# Shaping a minibinder for ribosomal protein bL17

The target is large ribosomal subunit protein bL17 from Pelobacter propionicus: MRHLKSGRRLGRKTSHREAMFRNMVTSLFAHEKITTTDAKAKEIRSVAEKMITLGKRGDLHSTRIAAAFIREKSVVTKLFSTIAPRYKERAGGYTRIIKVGSRNGDAAPMSIIELVEEEFTPKASRA

The starting design is a 93-residue minibinder: DELEDDFYNLIMILYVIYKREGSVDFLEEAAEYLTEFISKDKLKAFRDFVLEQIEDNEEEIKENGSDEEDEKMLKFLKYLYKILEKILKERDQ

Co-folded model of the target and the binder:
Amino acid sequence: MRHLKSGRRLGRKTSHREAMFRNMVTSLFAHEKITTTDAKAKEIRSVAEKMITLGKRGDLHSTRIAAAFIREKSVVTKLFSTIAPRYKERAGGYTRIIKVGSRNGDAAPMSIIELVEEEFTPKASRA
Amino acid sequence: DELEDDFYNLIMILYVIYKREGSVDFLEEAAEYLTEFISKDKLKAFRDFVLEQIEDNEEEIKENGSDEEDEKMLKFLKYLYKILEKILKERDQ
Repeated sequence: MRHLKSGRRLGRKTSHREAMFRNMVTSLFAHEKITTTDAKAKEIRSVAEKMITLGKRGDLHSTRIAAAFIREKSVVTKLFSTIAPRYKERAGGYTRIIKVGSRNGDAAPMSIIELVEEEFTPKASRA
Repeated sequence: DELEDDFYNLIMILYVIYKREGSVDFLEEAAEYLTEFISKDKLKAFRDFVLEQIEDNEEEIKENGSDEEDEKMLKFLKYLYKILEKILKERDQ
């Protein structure tokens, strides 16, 4: 049984989060790793991996869809021509989150989110 | 929960795409592409989550009024719900 907590409207929060996620995902693809809070790293992971899945498909429609979300054309180009081809043989797990301690002052837990470049070891099949 | 966060983020991606292009046809294409590898059971859960967002927004609008942004979001969610119903029906084939 599930009910949303009181008072939250999806629309008002969606606009605020939109700018943050577009900027962070653009930065992640441009630099291939970023440092942010643990909470933000977890939030952008699913968005980034959906964009990589579009890049793996690689057709014109996928490019148009990705370009509607990612603001910088050079980043879209990098996603489709450089980043996504790395993951042709992989069904997921294109990013990893590494905890790197707390930030001074406010003690916010910090992580690096980065694109996986090393050989992926598939999880053993469970029958 | 993590599943609801994933659904929320998928709605956000689709809403950005819809607002930028302004086309229900393009929204449908984007939804088909972004849900292509989602299981049928998970896609049903996503559709139900979208319906919950519609109902919650309508209730909040009834109680607290609406502005232009609220109405745009609600209209989008209703389009998305219909699109997800269509995708699910096609996958039953």

Binder helix 1 lies across a helical patch that includes target F21, V47, M51 and F69. Helix 2 covers target L54, R57 and I65, while helices 3 and 4 meet the target loop around R9, L10 and R12. All complexes here are modeled and all binding outcomes are predicted from them, so nothing is measured.

Each mutant is made from, and compared with, the best design so far, called the template. Changes always refer to the binder.

## The rim and the central helix

Is the interaction with the target likely to be reinforced by N64H, at a helix 3 position with no lasting target contact?

No, it is likely left as is, and the template stays. Histidine finds no steady partner either, which may explain the indifference, although some contacts shift elsewhere.

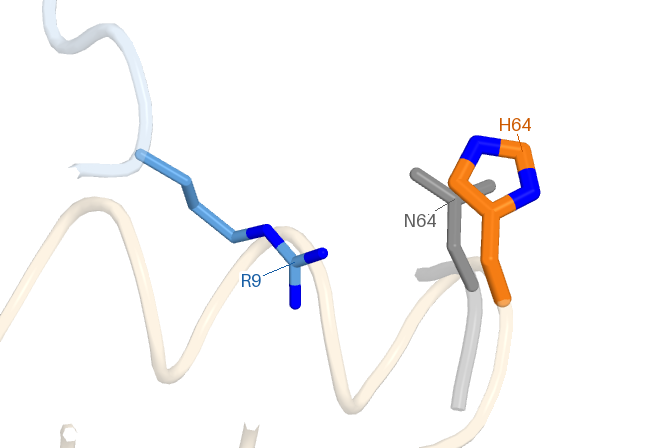
N64H near target R9, with the old side chain in gray, the new one in orange and the target in blue. Throughout, dashed lines are the polar contacts of just the one model drawn; a bond that most other predictions lack is treated as absent in the text.

Does E36Q, which alters a helix 2 glutamate salt-bridged to target R57, improve binding?

No, it makes predicted binding worse and is dropped. The mutant cannot be placed reliably on the target. Losing the charge pair may contribute, but the trouble could also lie with glutamine itself.

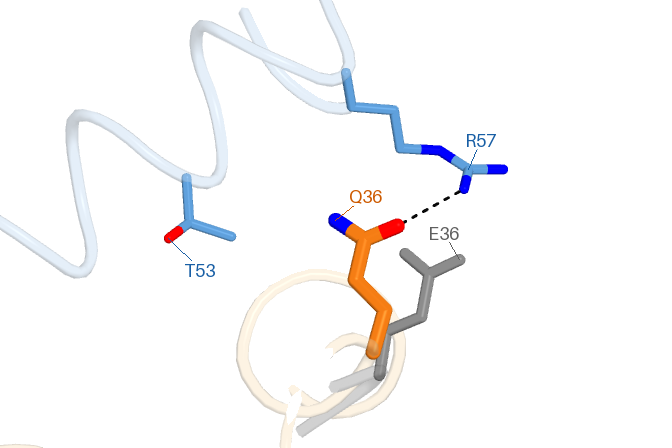
E36Q beside target T53 and R57.

Which way do A30V and D56Y shift affinity, given that A30 in helix 2 rests on target I65 and D56 in helix 3 grazes target L4?

Sharply downward, by prediction, so neither is kept. No dependable binding arrangement emerges. Valine may crowd a spot that fits alanine, though the bulky tyrosine could share the blame.

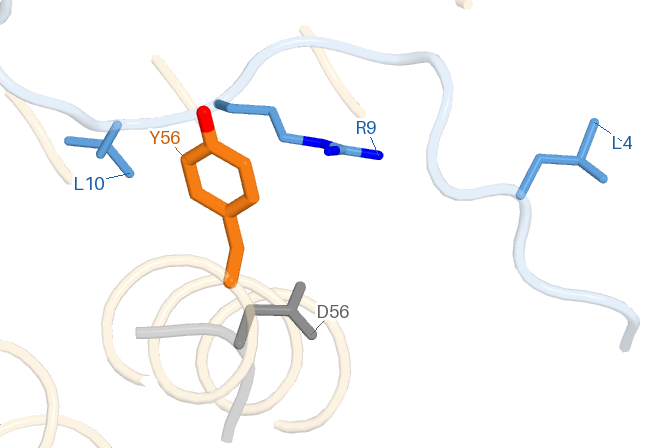
D56Y with target L4, R9 and L10.

Are N9Y and E60Y likely to reinforce the interaction? In helix 1, N9 hydrogen-bonds to the backbone of target E43 and touches V47; in helix 3, E60 leans on target R9.

No, it is likely undermined, and the template stands. The binder's placement becomes uncertain. Tyrosine may be too large at position 9, but the two changes cannot be separated.

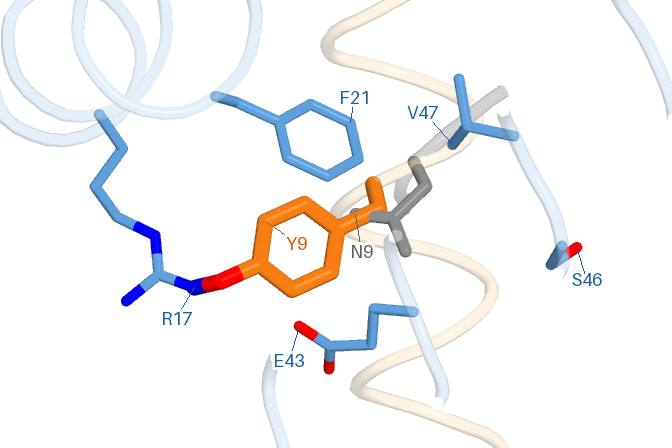
N9Y among target F21, E43, S46 and V47.

Does D56E, which lengthens the helix 3 acid grazing target L4, improve binding?

No, it is predicted to be roughly neutral and is not kept. Glutamate settles against target L4, and binder E59 reaches target R2, but such peripheral contacts seem to add little.

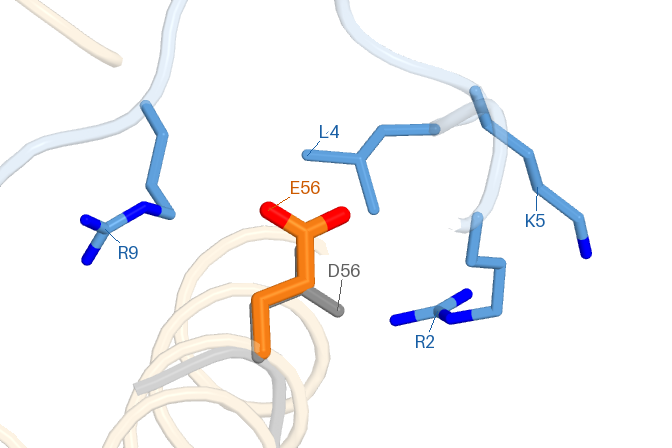
D56E near target R2, L4 and K5.

Where does affinity go with N9L, I13Y and V16W, all in helix 1? N9 meets target E43 and V47, I13 sits on target V47, M51 and F69, and V16 touches target E18, R22 and F69.

It likely drops steeply, and the mutant is discarded. The model gives no trustworthy complex. Two large aromatic rings plausibly overfill a close-fitting face, although no single change is isolated.

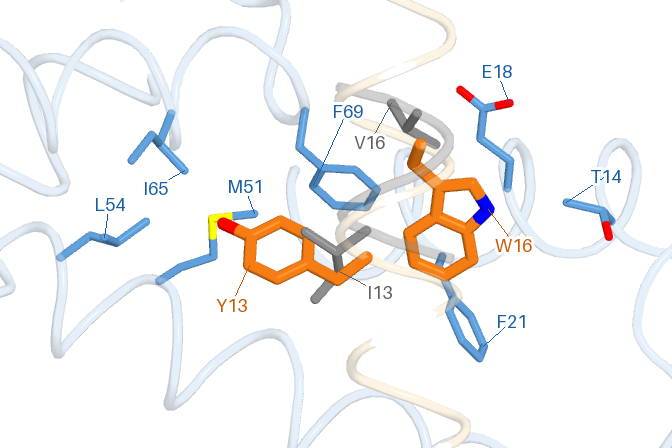
I13Y and V16W facing target E18, F21, M51 and F69.

Is the interaction likely to be reinforced by N9I and L34F? The first removes the asparagine's hydrogen bond to target E43, and the second replaces a helix 2 leucine lying on target L54.

Yes, it is likely reinforced greatly, and this mutant becomes the template. I9 nestles against target F21, S46 and V47, while F34 spans target K50, M51, L54 and I65. Fuller burial of nonpolar surface probably outweighs the lost hydrogen bond, though the credit belongs to the pair.

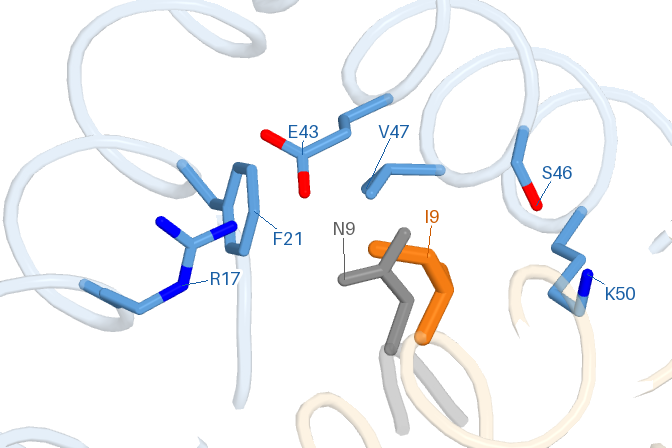
N9I among target F21, E43, S46 and V47.

## The basic loop and the surface around target E18

Do N64Q and E69N improve binding, when N64 has no stable partner and E69 in helix 4 hydrogen-bonds to target S15?

No, the prediction is roughly neutral, so the template stays. Q64 hydrogen-bonds to target H3, N69 loses touch with the target, and the binder shifts position. The gains and losses may cancel.

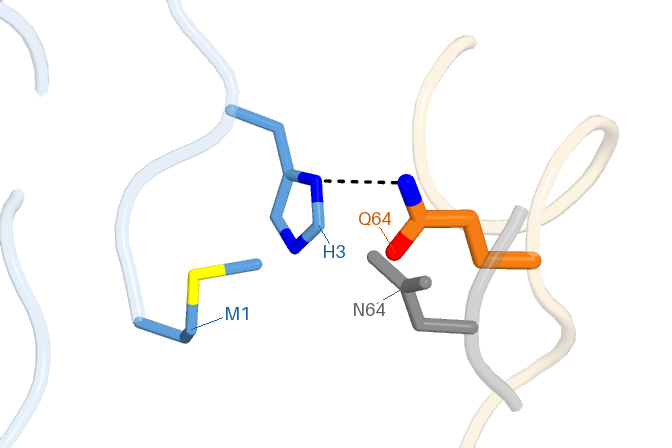
N64Q with target M1 and H3.

In which direction do F49Y, N57L and E60D move affinity? Of these helix 3 residues, only N57 touches the target in this template, brushing its L10 and G11.

Upward; affinity likely rises, and all three enter the template. D60 forms a salt bridge with target R9, L57 skims target R9 and L10, and Y49 makes no lasting contact. Binder D5 also pairs with target R8. Better charge matching along this basic loop is a plausible reason, though no change is tested alone.

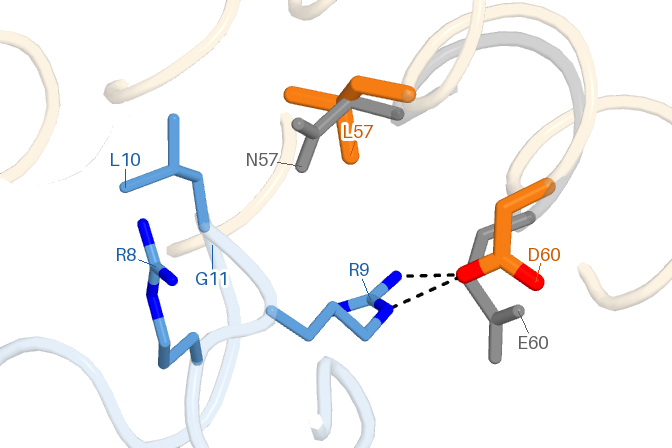
E60D and N57L along target R8, R9, L10 and G11.

Are Y15M and R20Q in helix 1 likely to reinforce the interaction? Y15 rests on target E18, and R20 touches target A68 while lying near the like charge of target R22.

No, it is likely left as is, and the mutant is set aside. M15 touches target T14 and E18, and Q20 keeps target A68 without the repulsion. Any relief may be offset by losses elsewhere, including the bridge from binder D5 to target R8.

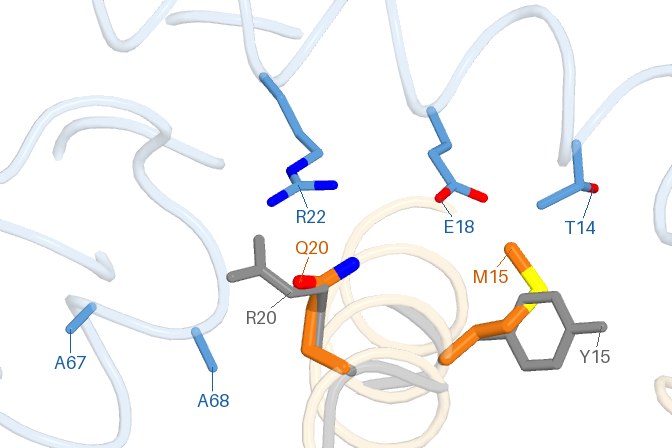
R20Q and Y15M with target T14, E18, R22 and A68.

Do I9L, Y15F and F34L improve binding? I9 contacts target F21, E43, S46 and V47, Y15 contacts target E18, and F34 covers target K50, M51, L54 and I65.

No, computed binding is worse, and the template holds. L9 loses target S46, F15 stays on target E18, and L34 retains only target L54. Looser packing is a reasonable guess, but it cannot be pinned on one position.

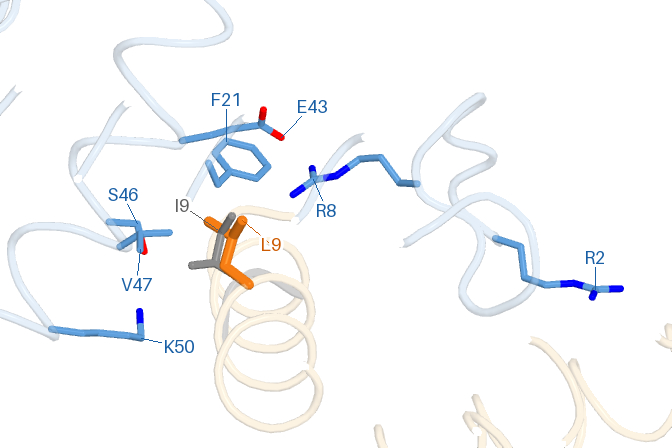
I9L beside target F21, E43, S46 and V47.

Which way does affinity shift with V16K and L57Y, where V16 lies against target E18, R22 and F69, and L57 skims target R9 and L10?

It likely falls a long way, and both are rejected. The binder has no reliable placement. Despite the nearby target E18, a long, positive lysine may fit poorly between target F69 and R22; the tyrosine may also contribute.

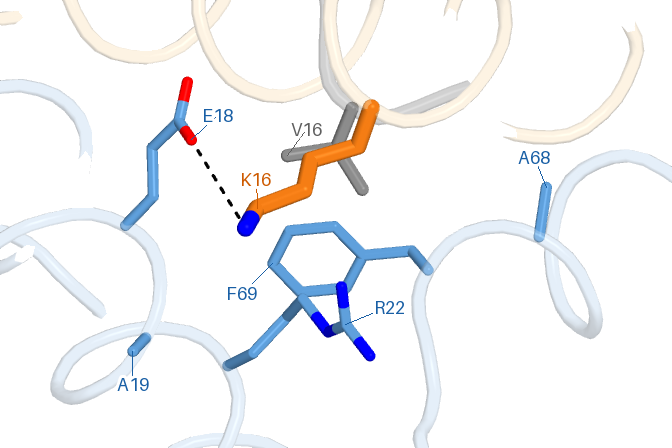
V16K facing target E18, R22 and F69.

Is the interaction likely to be reinforced by M12I with R20Q? M12 in helix 1 reaches target T14, R17, E18 and F21, while R20 sits on target A68, close to R22.

Yes, it is likely reinforced, and both join the template. I12 touches just target E18 and F21, Q20 keeps target A68, and binder Y8 gains contact with target F21. A compact, less flexible side chain and reduced repulsion may both help, although R20Q brings no net gain when paired with Y15M.

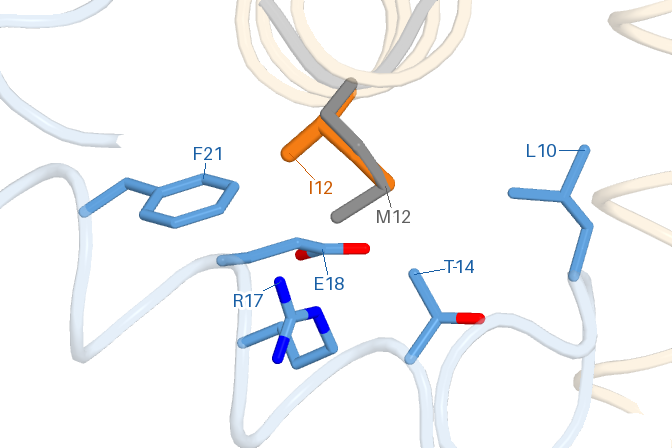
M12I with target T14, R17, E18 and F21.

## The flanks held by helices 2 and 4

Do Y15L, E36A and M73N improve binding? Y15 touches target E18, E36 pairs with target R57, and M73 in helix 4 lies over target L10, G11 and T14.

No, they are predicted to be roughly neutral and are left out. L15 touches target L10 and E18, A36 hardly reaches target R57, and N73 keeps only target L10. The salt bridge thus looks dispensable in this setting, so lost charge alone may not explain the E36Q result.

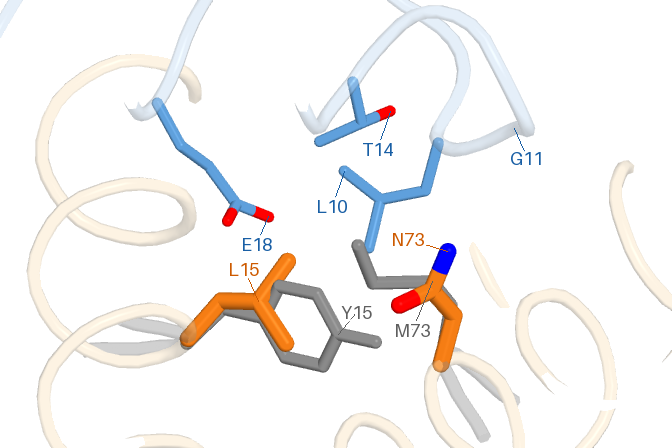
M73N and Y15L near target L10, G11, T14 and E18.

How does affinity respond to E29I, at a helix 2 position in faint contact with target H61, R64 and I65?

It likely rises slightly, and the change is carried forward. I29 lies against target H61, while binder I17 gains target I65 and binder Y33 packs against target D59. A nonpolar side chain may help this edge settle.

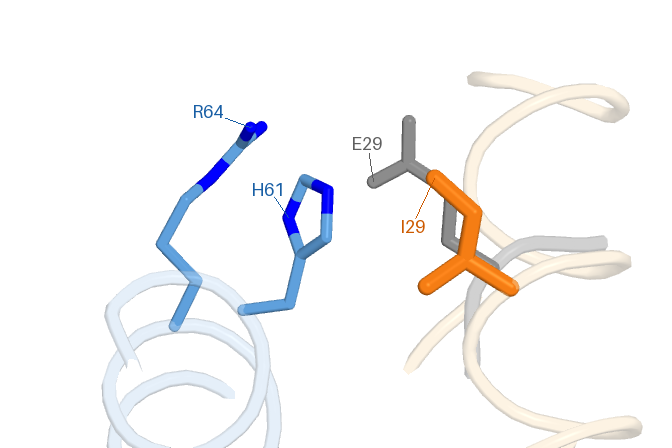
E29I beside target H61 and R64.

Are G65D, S66Q and M73L likely to reinforce the interaction? In the loop before helix 4, the G65 backbone hydrogen-bonds to target R12, which S66 also brushes; M73 covers target L10, G11 and T14.

No, it is likely left as is, and the template remains. D65 and Q66 have no steady partners, and L73 retains only target L10. Binder D70 loses its bridges to target R9 and R12, but new ones from binder D1, E2 and E4 to target R45, R8 and K5 may compensate.

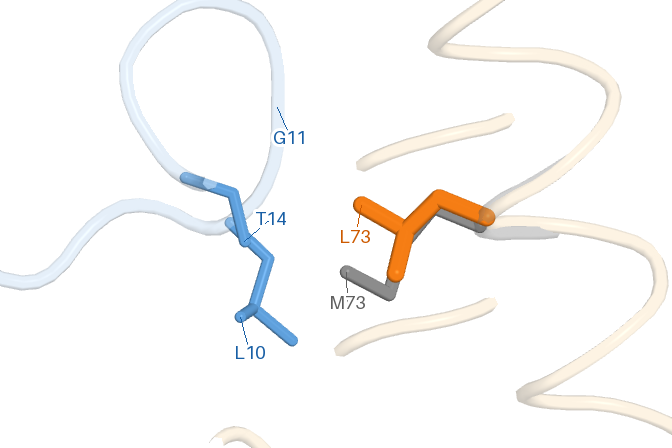
M73L with target L10, G11 and T14.

Do E21D, Y33N and L77V improve binding? E21 in helix 1 pairs with target R64, and L77 in helix 4 touches target L10. Y33 in helix 2 lies among target L54, H61, S62 and I65, hydrogen-bonding to R57 and D59.

No, they make predicted binding worse and are dropped. D21 keeps its bridge, while V77 scarcely reaches target L10. N33 hydrogen-bonds to target R57 and S62 and touches I65, but gives up L54, D59 and H61. Lost packing from the ring, the leucine or both is the probable cause.

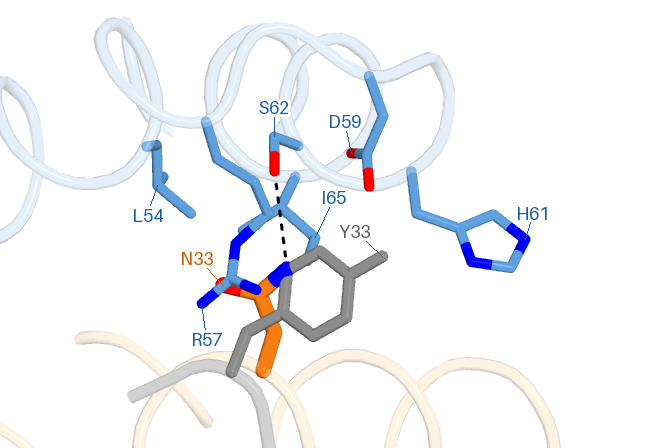
Y33N among target L54, R57, D59, H61, S62 and I65.

In which direction do Q20R, F34L and L57S shift affinity? Q20 touches target A68, F34 spans target K50, M51, L54 and I65, and L57 grazes target R9 and L10.

Neither; affinity is likely unchanged, and the template is kept. R20 again lies near target R22, L34 touches only target L54, and S57 has no lasting partner. The contacts do not explain why this costs so little. The result suggests that neither F34 nor Q20 is essential, and hints that I9 and I12 matter more in their respective pairs.

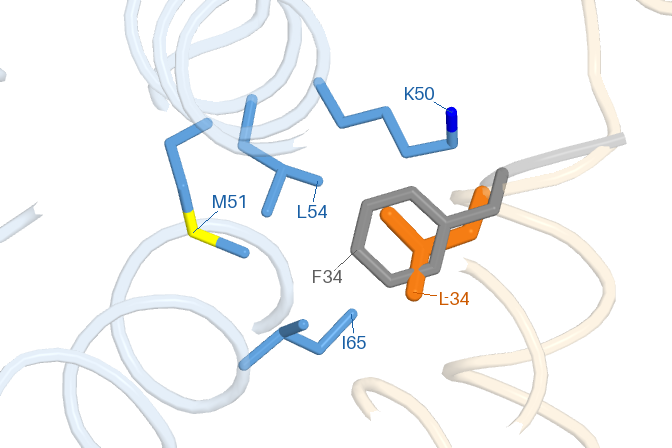
F34L facing target K50, M51, L54 and I65.

## The whole interface

The best design overall is the E29I mutant, which also carries N9I, M12I, R20Q, L34F, F49Y, N57L and E60D. It is predicted to bind far better than the starting design, and its interface is modeled with confidence.

Its sequence is: DELEDDFYILIIILYVIYKQEGSVDFLEIAAEYFTEFISKDKLKAFRDYVLEQIEDLEEDIKENGSDEEDEKMLKFLKYLYKILEKILKERDQ

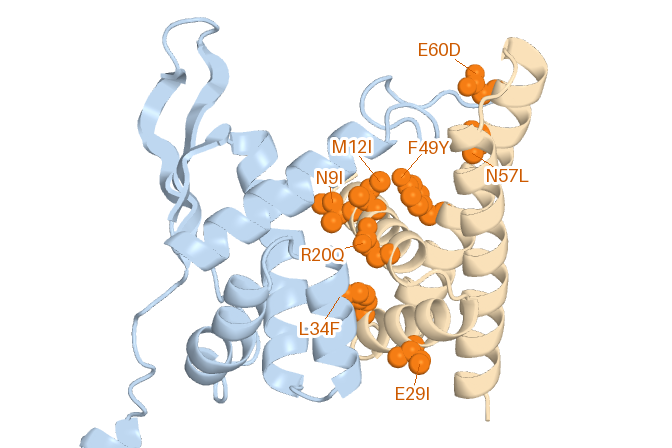
The final complex, with the target in pale blue, the binder in pale orange and side chains that differ from the start as orange spheres.

What does this target want from a binder?

The predictions favor compact, branched nonpolar side chains along helix 1, with I9, I12, I13 and V16 covering the patch around target F21, V47 and F69. On helix 2 they favor tyrosine at 33, which offers both packing and hydrogen bonds, alanine at 30 against target I65 and, slightly, isoleucine at 29. Phenylalanine at 34 broadens the contact, though leucine is tolerated in one combination.

Around this core, the favored design sets acids against the target's basic residues: binder D5, D6, E21, E36, D60 and D70 meet target R8, K50, R64, R57, R9 and R12. Individual bridges can apparently be traded, and binder positions 15, 64 and 73 accept several side chains.

The predictions argue against large aromatics at 9, 13 and 16, lysine at 16, extra bulk at 30 and a small polar residue at 33, although each of these warnings comes from a mutant with several changes. Glutamine at 36 is disfavored on its own in the starting design.